The starting design was a 93-residue minibinder against a putative Se/S carrier protein-like domain-containing protein from Clostridiaceae.

Target sequence, possibly a single domain of the protein: MEEKYLAVFASYTHTSMLNRKLRDMKVESEIISTPSKISVGCSRSVKFNASDYNTVIQIINQNNLSCRGIFGKVTYKGYITYVFV

Starting binder sequence: SAEQREEDMREFIRIAIEVMFRAARRNHGSDIRASVVVTGDTVTAVIQGRTATFSFRPDGDEAEANRVIAAVGRTARRRLAADSPEYAKFAAQ

Computed backbone of the complex, before any changes:
Amino acid sequence: MEEKYLAVFASYTHTSMLNRKLRDMKVESEIISTPSKISVGCSRSVKFNASDYNTVIQIINQNNLSCRGIFGKVTYKGYITYVFV
Amino acid sequence: SAEQREEDMREFIRIAIEVMFRAARRNHGSDIRASVVVTGDTVTAVIQGRTATFSFRPDGDEAEANRVIAAVGRTARRRLAADSPEYAKFAAQ
């Protein structure tokens, strides 16, 4: 299974824009509800493959998107956290 | 047991921080130097040659683990941002 990251934004407009840009480039992505454990107050996130990290960063910078962070999910014996990546 | 739960919490904290450090090396450069040790009630991280220590409650719950993991993450982000303006924009939360 390929490792996934979440890009978290303050607005749906920015979330939707990243997802659209990635799809236009044929980069796999999906809009999901932001996990409640991510405390930065954003409601929607873009899930994407970790291998596309640099592409996502380029889109965020080029379009001046207000990103709150990019997270990876970690699980261990029932514990769950999200770490900045 | 309470002892086993505390060990599981320490291991969770260590694993989460190591995932974070591995991702940083992959995404921002193999010259990133970062390591972590979790013993007793203390997380000791060495990030870009500088030590940082963080206290936590081993008898705490998942929220306590997440608090200390986030604290390490904020320190790591600040230190890595000194080397990369691109990285710095995500540290400004």
């Amino acid at each position: 299974m390929e490792e996934k990251y979440l890009a978290v934004f303050a607005s749906y407009t920015h979330t939707s824009m990243l997802n659209r840009k990635l799809r236009d480039m044929k980069v796999e992505s999906e809009i999901i509800s932001t996990p409640s454990k991510i405390s930065v107050g954003c409601s929607r996130s873009v899930k994407f493959n970790a291998s596309d990290y640099n592409t996502v960063i380029q889109i965020i910078n080029q379009n001046n998107l207000s990103c709150r962070g990019i997270f990876g999910k970690v699980t261990y014996k029932g514990y769950i956290t999200y770490v900045f990546v | 047991s309470a002892e086993q739960r505390e060990e599981d919490m320490r291991e969770f904290i260590r694993i989460a921080i190591e995932v974070m450090f591995r991702a940083a090396r992959r995404n921002h450069g193999s010259d990133i130097r970062a390591s972590v040790v979790v013993t007793g009630d203390t997380v000791t991280a060495v990030i870009q040659g500088r030590t940082a220590t963080f206290s936590f409650r081993p008898d705490g719950d998942e929220a306590e683990a997440n608090r200390v993991i986030a604290a390490v993450g904020r320190t790591a982000r600040r230190r890595l941002a000194a080397d990369s303006p691109e990285y710095a924009k995500f540290a400004a939360q």

Binder helix 1 lay along the target's strands, with Phe12 nestled among target Tyr76, Tyr79, Ile80 and Thr81. Further along, binder Ala16, Val19, Met20 and Ala23 covered target Val74, Val83 and Val85. Polar contacts flanked this stretch: binder Asp8 paired with target Lys77, while binder Arg26, Asn27 and His28 engaged target Glu3, Tyr5 and Tyr53.

From helix 2, binder Glu62 formed a salt bridge with target Lys37, Asn66 and Ile69 met target Thr81, and Arg77 leaned on target Phe84. Helix 3 set binder Phe90 against target Ile57 and Ile60.

All structures and binding outcomes here are computed predictions, not measurements. Each round was built on and compared with the parent, the best design up to that point.

## Round 1: E62D/F90Y

E62D/F90Y was predicted to be tolerated, and the starting design remained the parent. The shorter binder Asp62 still touched target Tyr79 but lost the Lys37 salt bridge and the hydrogen bond to the Ile80 backbone. Binder Tyr90 kept target Ile57 and released Ile60. None of the lost contacts appeared essential.

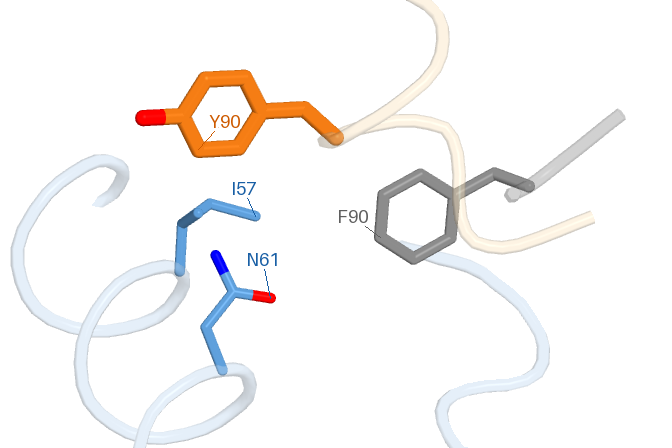
F90Y near target Ile57 and Asn61, with the old binder overlaid on the new pose, the old side chain gray, the new one orange and target residues blue. Only one of the repeated predictions is pictured each time, with dashes for its possible hydrogen bonds; the text follows the consensus of the predictions, so the two can differ.

## Round 2: E62R/F90H

E62R/F90H was predicted to weaken binding and was dropped. The same contacts disappeared as in round 1, while binder Met9 gained target Tyr79, so the losses alone do not explain the result. A positive charge near target Lys37, or a polar histidine beside Ile57, may have been unfavorable.

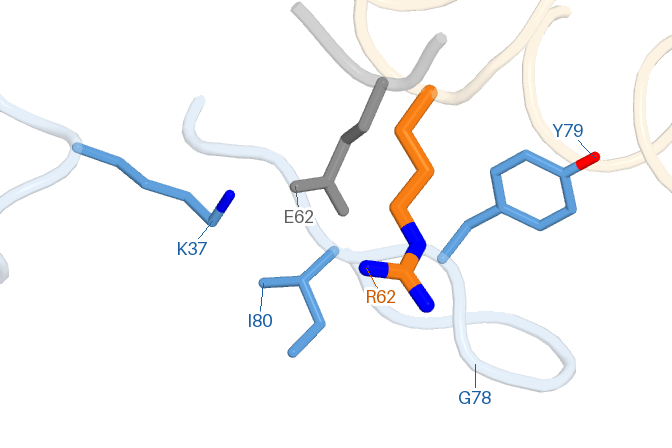
E62R with target Lys37, Gly78, Tyr79 and Ile80.

## Round 3: F12Y/I69M/Q93K

F12Y/I69M/Q93K ranked worse than the parent. Binder Tyr12 exchanged nonpolar contact with target Ile80 for a hydrogen bond to its backbone, and Met69 stayed on target Thr81. Binder Lys93 lost glutamine's hydrogen bond to the target Arg68 backbone. Burying a hydroxyl at position 12 may have been costly, but its effect was not isolated.

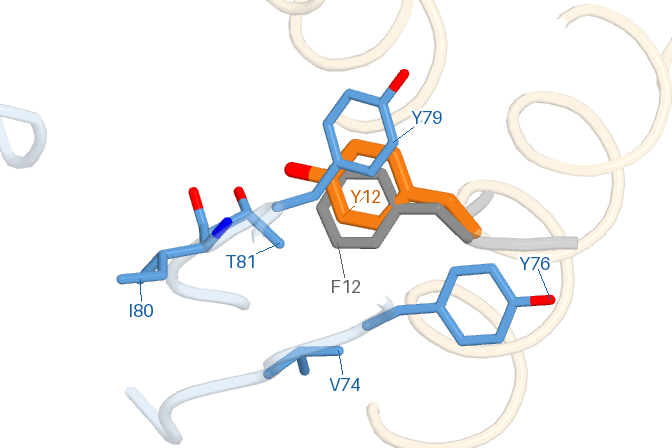
F12Y among target Val74, Tyr76, Tyr79, Ile80 and Thr81.

## Round 4: R77W/K89L

With R77W/K89L the modelled interaction stayed about as strong, and the parent was retained. Binder Trp77 extended from target Phe84 to Val85, and Leu89 met target Cys67 where lysine had only grazed Asn61. The added hydrophobic contact brought no evident benefit.

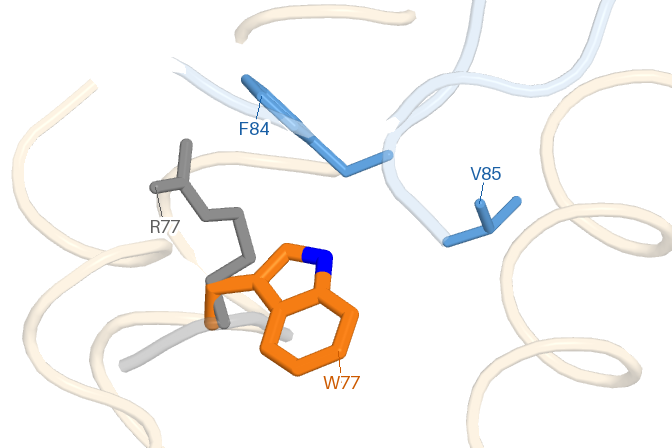
R77W beside target Phe84 and Val85.

## Round 5: I15L/E86N

I15L/E86N ranked level with the parent and was not kept. Binder Leu15 reached target Val74 as well as Tyr76, while Asn86 brushed target Ile57 and Asn61, where glutamate had made no lasting contact. Either aliphatic isomer seemed to suit position 15.

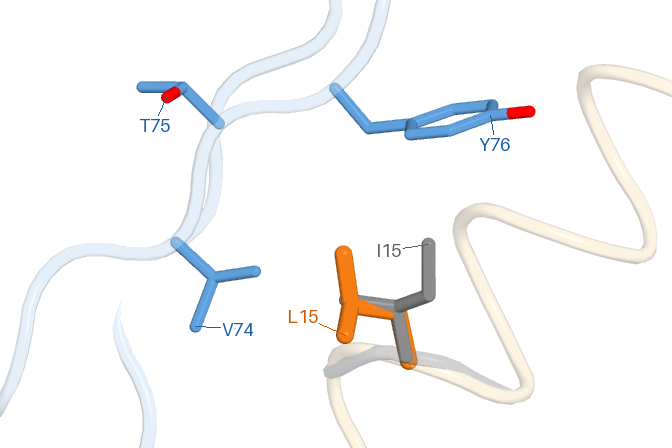
I15L facing target Val74, Thr75 and Tyr76.

## Round 6: H28R/F90L

H28R/F90L was predicted to be neutral, leaving the parent in place. Binder Arg28 preserved the hydrogen bond to target Tyr53 without histidine's close packing. Binder Leu90 held target Ile57 and exchanged Ile60 for Cys67, suggesting that this nonpolar patch did not require an aromatic ring.

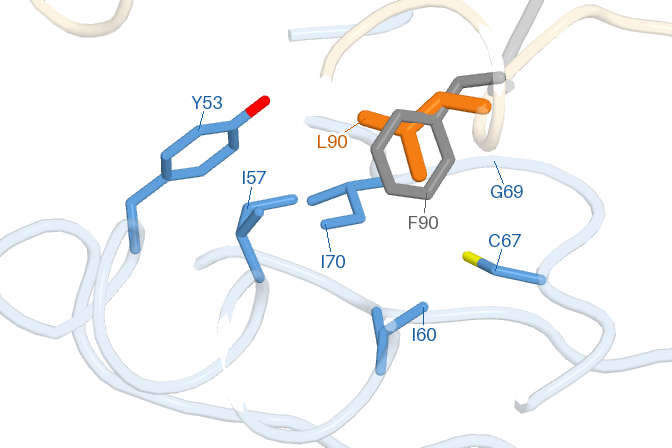
F90L with target Ile57, Ile60, Cys67 and their neighbors.

## Round 7: K89G/F90L

K89G/F90L left predicted binding essentially unchanged and was not adopted. Binder Leu90 again rested against target Ile57 and Cys67. Glycine at binder position 89 removed only a glancing contact with target Asn61, so there was probably little to lose.

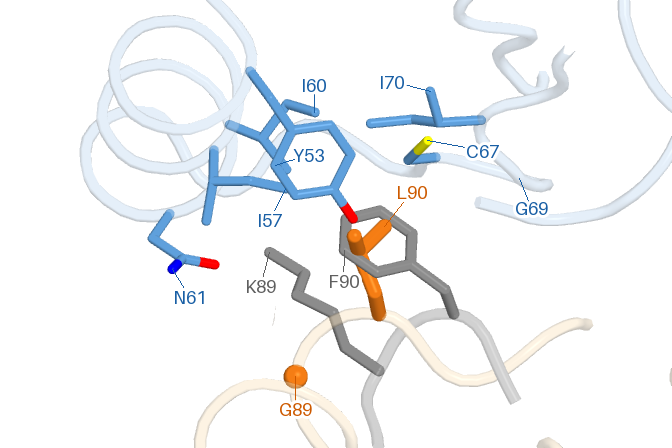
K89G/F90L near target Ile57, Ile60, Asn61 and Cys67.

## Round 8: E11M/A23Q/F90M

The modelled interaction got weaker with E11M/A23Q/F90M. Binder Met11 stayed on target Tyr76, while Met90 lost target Ile60. Binder Gln23 kept target Val85 and added hydrogen bonds to Glu3 and Tyr5, but binder Arg26 lost its own bond to that tyrosine. Glutamine may have competed with an existing polar network, although either methionine could also have contributed.

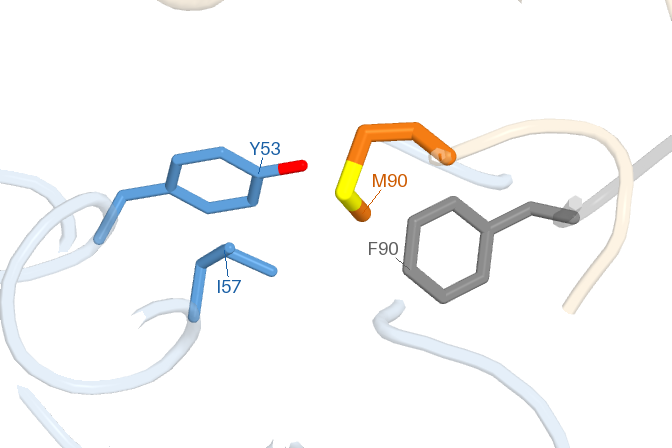
F90M near target Tyr53 and Ile57, with the old binder superposed on the new pose.

## Round 9: I15W/Q93L

I15W/Q93L was predicted to be tolerated, without displacing the parent. Binder Trp15 left target Tyr76 and only skimmed Val74 and Thr75, while Leu93 gave up the hydrogen bond to the target Arg68 backbone. Both binder positions therefore looked permissive.

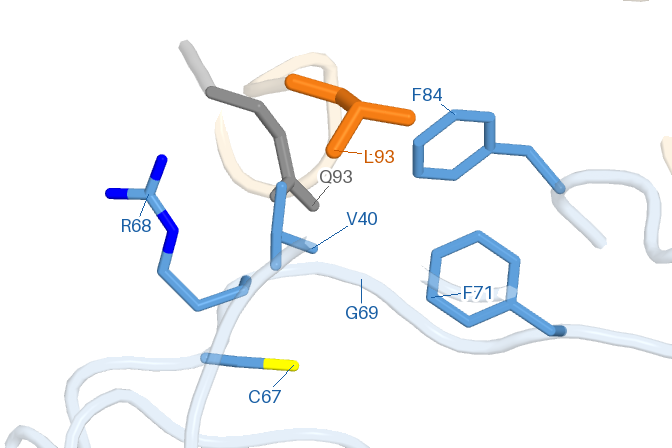
Q93L with target Cys67, Arg68, Gly69 and nearby residues.

## Round 10: M9P/N66F

M9P/N66F was predicted to be damaging. Binder Phe66 replaced a hydrogen bond to target Thr81 with packing against Lys37, Ile80 and Thr81. Meanwhile, binder Phe12 and Glu62 lost their hold on target Ile80, and binder Asp8 lost its salt bridge. The new ring may have crowded its neighbors, or Pro9, which like methionine hardly reached the target, may have distorted helix 1.

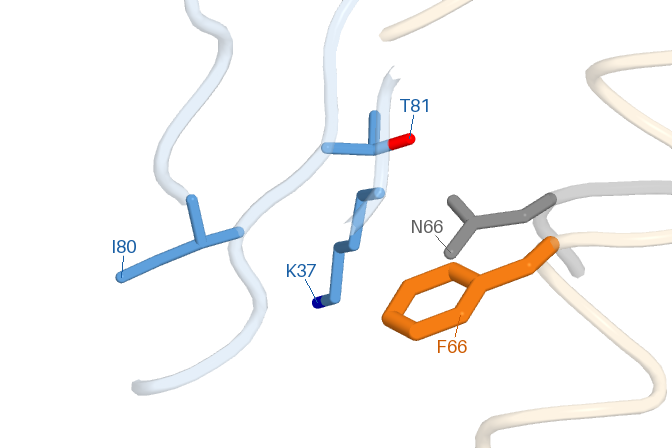
N66F beside target Lys37, Ile80 and Thr81.

## Round 11: F12W/E62Y

F12W/E62Y ranked far worse than the parent. Binder Trp12 no longer reached target Ile80, Tyr62 kept only target Tyr79, and binder Ile69 came away from target Thr81. An oversized ring at position 12 and the loss of negative charge at 62 were both plausible causes, acting on the same part of the target.

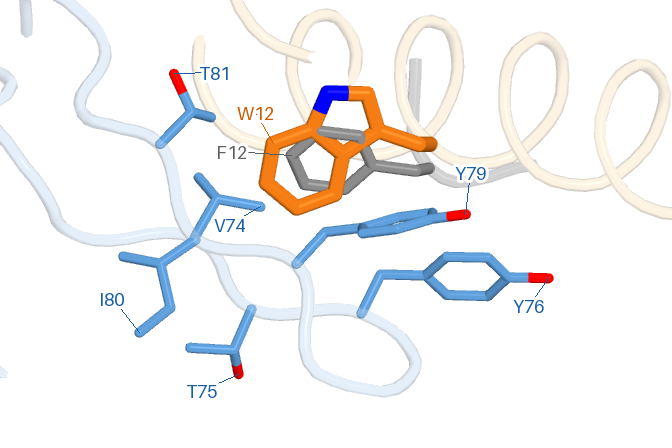
F12W among target Tyr76, Tyr79, Ile80 and Thr81.

## Round 12: F12V/N27A/R77I

F12V/N27A/R77I was predicted to weaken binding greatly. The small binder Val12 fell short of target Ile80 and Thr81, and Ala27 could not hydrogen-bond to target Tyr5, though Ile77 stayed against target Phe84. Binder Asn66 also lost its bond to target Thr81. Loosening two separate parts of helix 1 at once may explain the size of the drop.

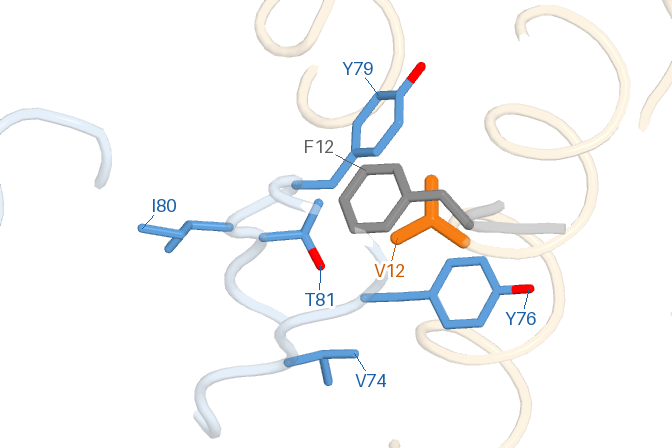
F12V with target Val74, Tyr76, Tyr79, Ile80 and Thr81.

## Round 13: A24F/R78E/D83V

A24F/R78E/D83V was predicted to strengthen binding and became the parent. Where alanine had made no lasting contact, binder Phe24 reached target Phe84 and Val85. Binder Met20 also gained target Phe84, and binder Arg77 hydrogen-bonded to the target Arg68 backbone. Binder positions 78 and 83 stayed off the interface. Fuller coverage of a hydrophobic patch was the likeliest explanation, but A24F was never tested alone.

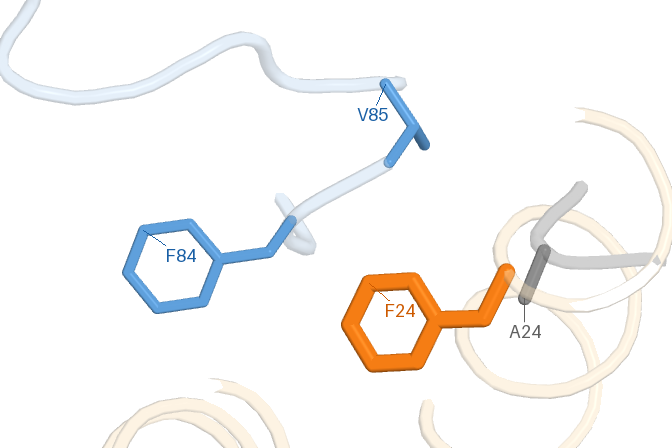
A24F beside target Phe84 and Val85.

## Round 14: E11M/A16Q

E11M/A16Q ranked worse than the new parent. Binder Met11 drew back from target Tyr76, while Gln16 kept target Val74 and added a hydrogen bond to Thr81. Helix 3 gained contacts, but binder Asp8 lost its salt bridge and Phe12 lost target Ile80. Glutamine may have been too bulky here; E11M, also present in round 8, was another suspect.

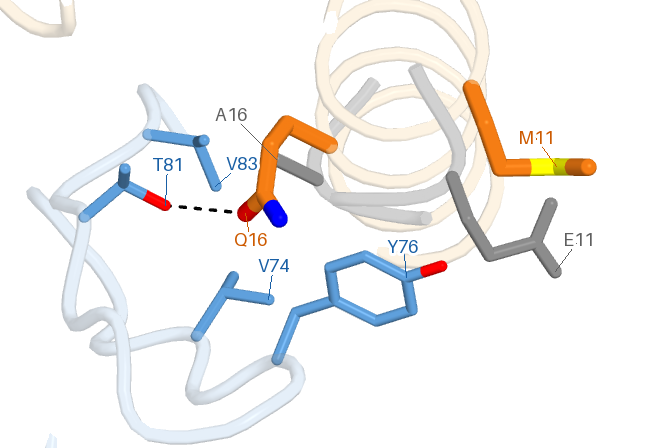
E11M/A16Q with target Val74, Tyr76, Thr81 and Val83.

## Round 15: M20Q/F90Y/Q93M

M20Q/F90Y/Q93M made little difference to predicted binding, so the parent stood. Binder Gln20 and Phe24 both lost target Phe84. Binder Tyr90 retained only target Ile57, whereas this parent's phenylalanine also reached Ile60, Cys67 and Ile70. Firmer contact between binder Met93 and target Cys67 may have compensated in part.

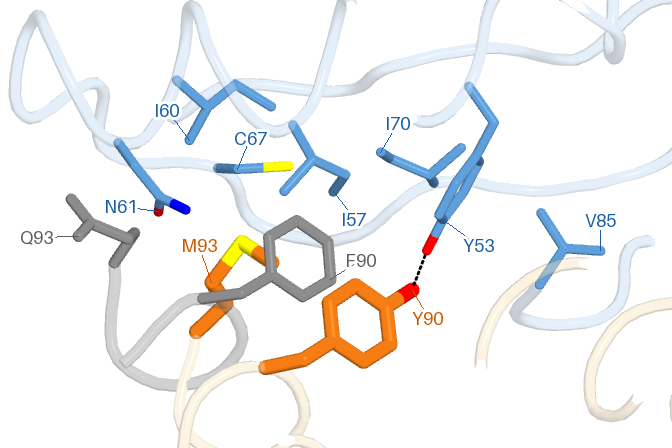
F90Y/Q93M near target Ile57, Ile60, Cys67 and Ile70.

## Round 16: E78R/V83E/S84N

E78R/V83E/S84N ranked alongside the parent and was not carried forward. None of these binder positions engaged the target before or after, though binder Arg77 lost its bond to target Arg68. Removing Glu78 and Val83 from the binder at no clear cost supported Phe24 as the useful part of round 13.

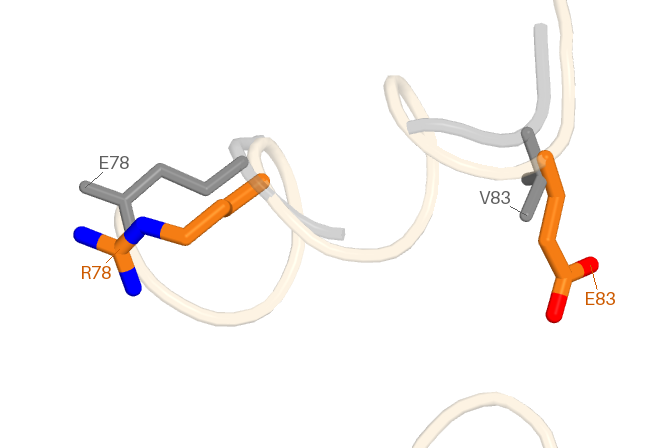
E78R/V83E, with no target residue near enough to draw.

## Round 17: F24M/E62G/F90Y

F24M/E62G/F90Y made the modelled interaction weaker. Binder Met24 let go of target Phe84 and Val85, Gly62 lost the polar links to target Lys37 and Ile80, and Tyr90 touched just target Ile57 and Phe84. Since F90Y had been tolerated in other combinations, the substitutions at 24 and 62 were the likelier causes.

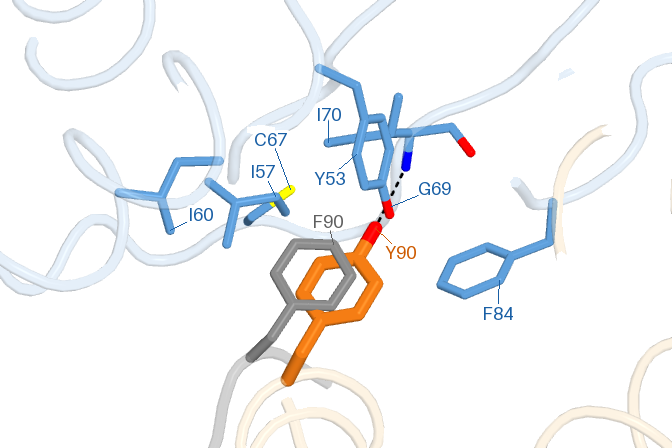
F90Y with target Ile57, Ile60, Cys67, Ile70 and Phe84.

## Round 18: T39S/A91L

T39S/A91L was predicted to be advantageous and became the parent. Neither binder position, 39 in strand 1 or 91 in helix 3, held any target residue before or after, so direct contacts do not explain the gain. However, binder Glu86 now met target Ile57 and formed a backbone hydrogen bond with target Asn61, which binder Lys89 also leaned on. Leu91 may have helped seat helix 3.

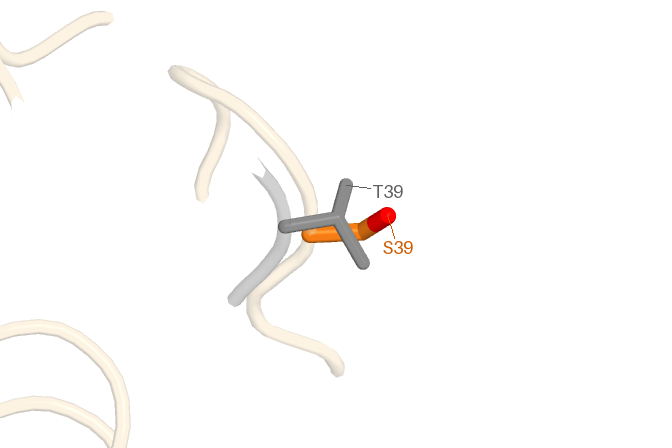
T39S, with no target residue close enough to show.

## Round 19: R5Q/M20I/R77K

R5Q/M20I/R77K ranked worse and was discarded. Binder Gln5 remained peripheral, Ile20 and Phe24 lost target Phe84, and Lys77 kept that contact but not the bond to target Arg68. Similar losses had been tolerated in round 15, so they were an incomplete explanation. Binder Asn27 also lost its bond to target Tyr5, and Ile69 left target Thr81; new contacts elsewhere apparently did not make up for this.

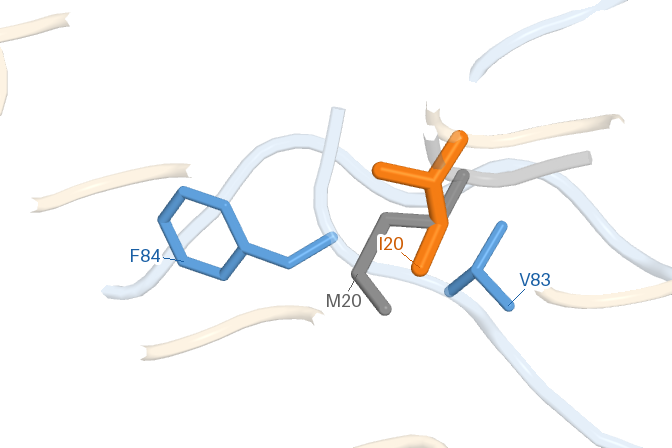
M20I beside target Val83 and Phe84.

## The final design and what the target favors

The best design came from round 18. It carried A24F/T39S/R78E/D83V/A91L, ranked far better than the start and had a confidently predicted interface.

Final binder sequence: SAEQREEDMREFIRIAIEVMFRAFRRNHGSDIRASVVVSGDTVTAVIQGRTATFSFRPDGDEAEANRVIAAVGRTARERLAAVSPEYAKFLAQ

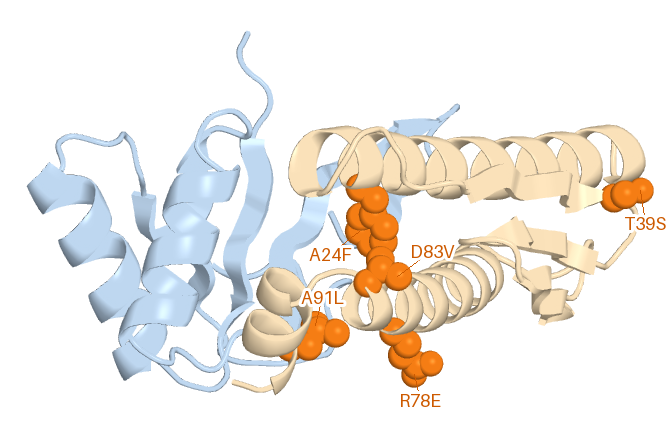
The final complex, with the target pale blue, the binder pale orange and side chains that differ from the start as orange spheres.

Because substitutions always came in groups, preferences at single positions are inferences. The predictions favored a hydrophobic face on binder helix 1, with Phe12 among target Tyr76, Tyr79, Ile80 and Thr81, and Met20 and Phe24 over target Val83, Phe84 and Val85. Every design that replaced Phe12 ranked worse, whether the replacement was smaller, larger or more polar. Alanine was favored over glutamine at binder positions 16 and 23, despite glutamine's extra hydrogen bonds.

Around that face, the predictions favored an acidic binder residue at 62, near target Lys37, and keeping binder Asp8, Glu11, Arg26, Asn27 and Asn66. Binder position 90 accepted phenylalanine, leucine or tyrosine against target Ile57, while histidine and methionine appeared only in designs that ranked worse. Positions 15, 89 and 93 were fairly permissive, and substitutions outside the interface could help. The predictions argued against proline in helix 1, a bulky ring at 66, and new contacts made at the expense of those around binder Phe12.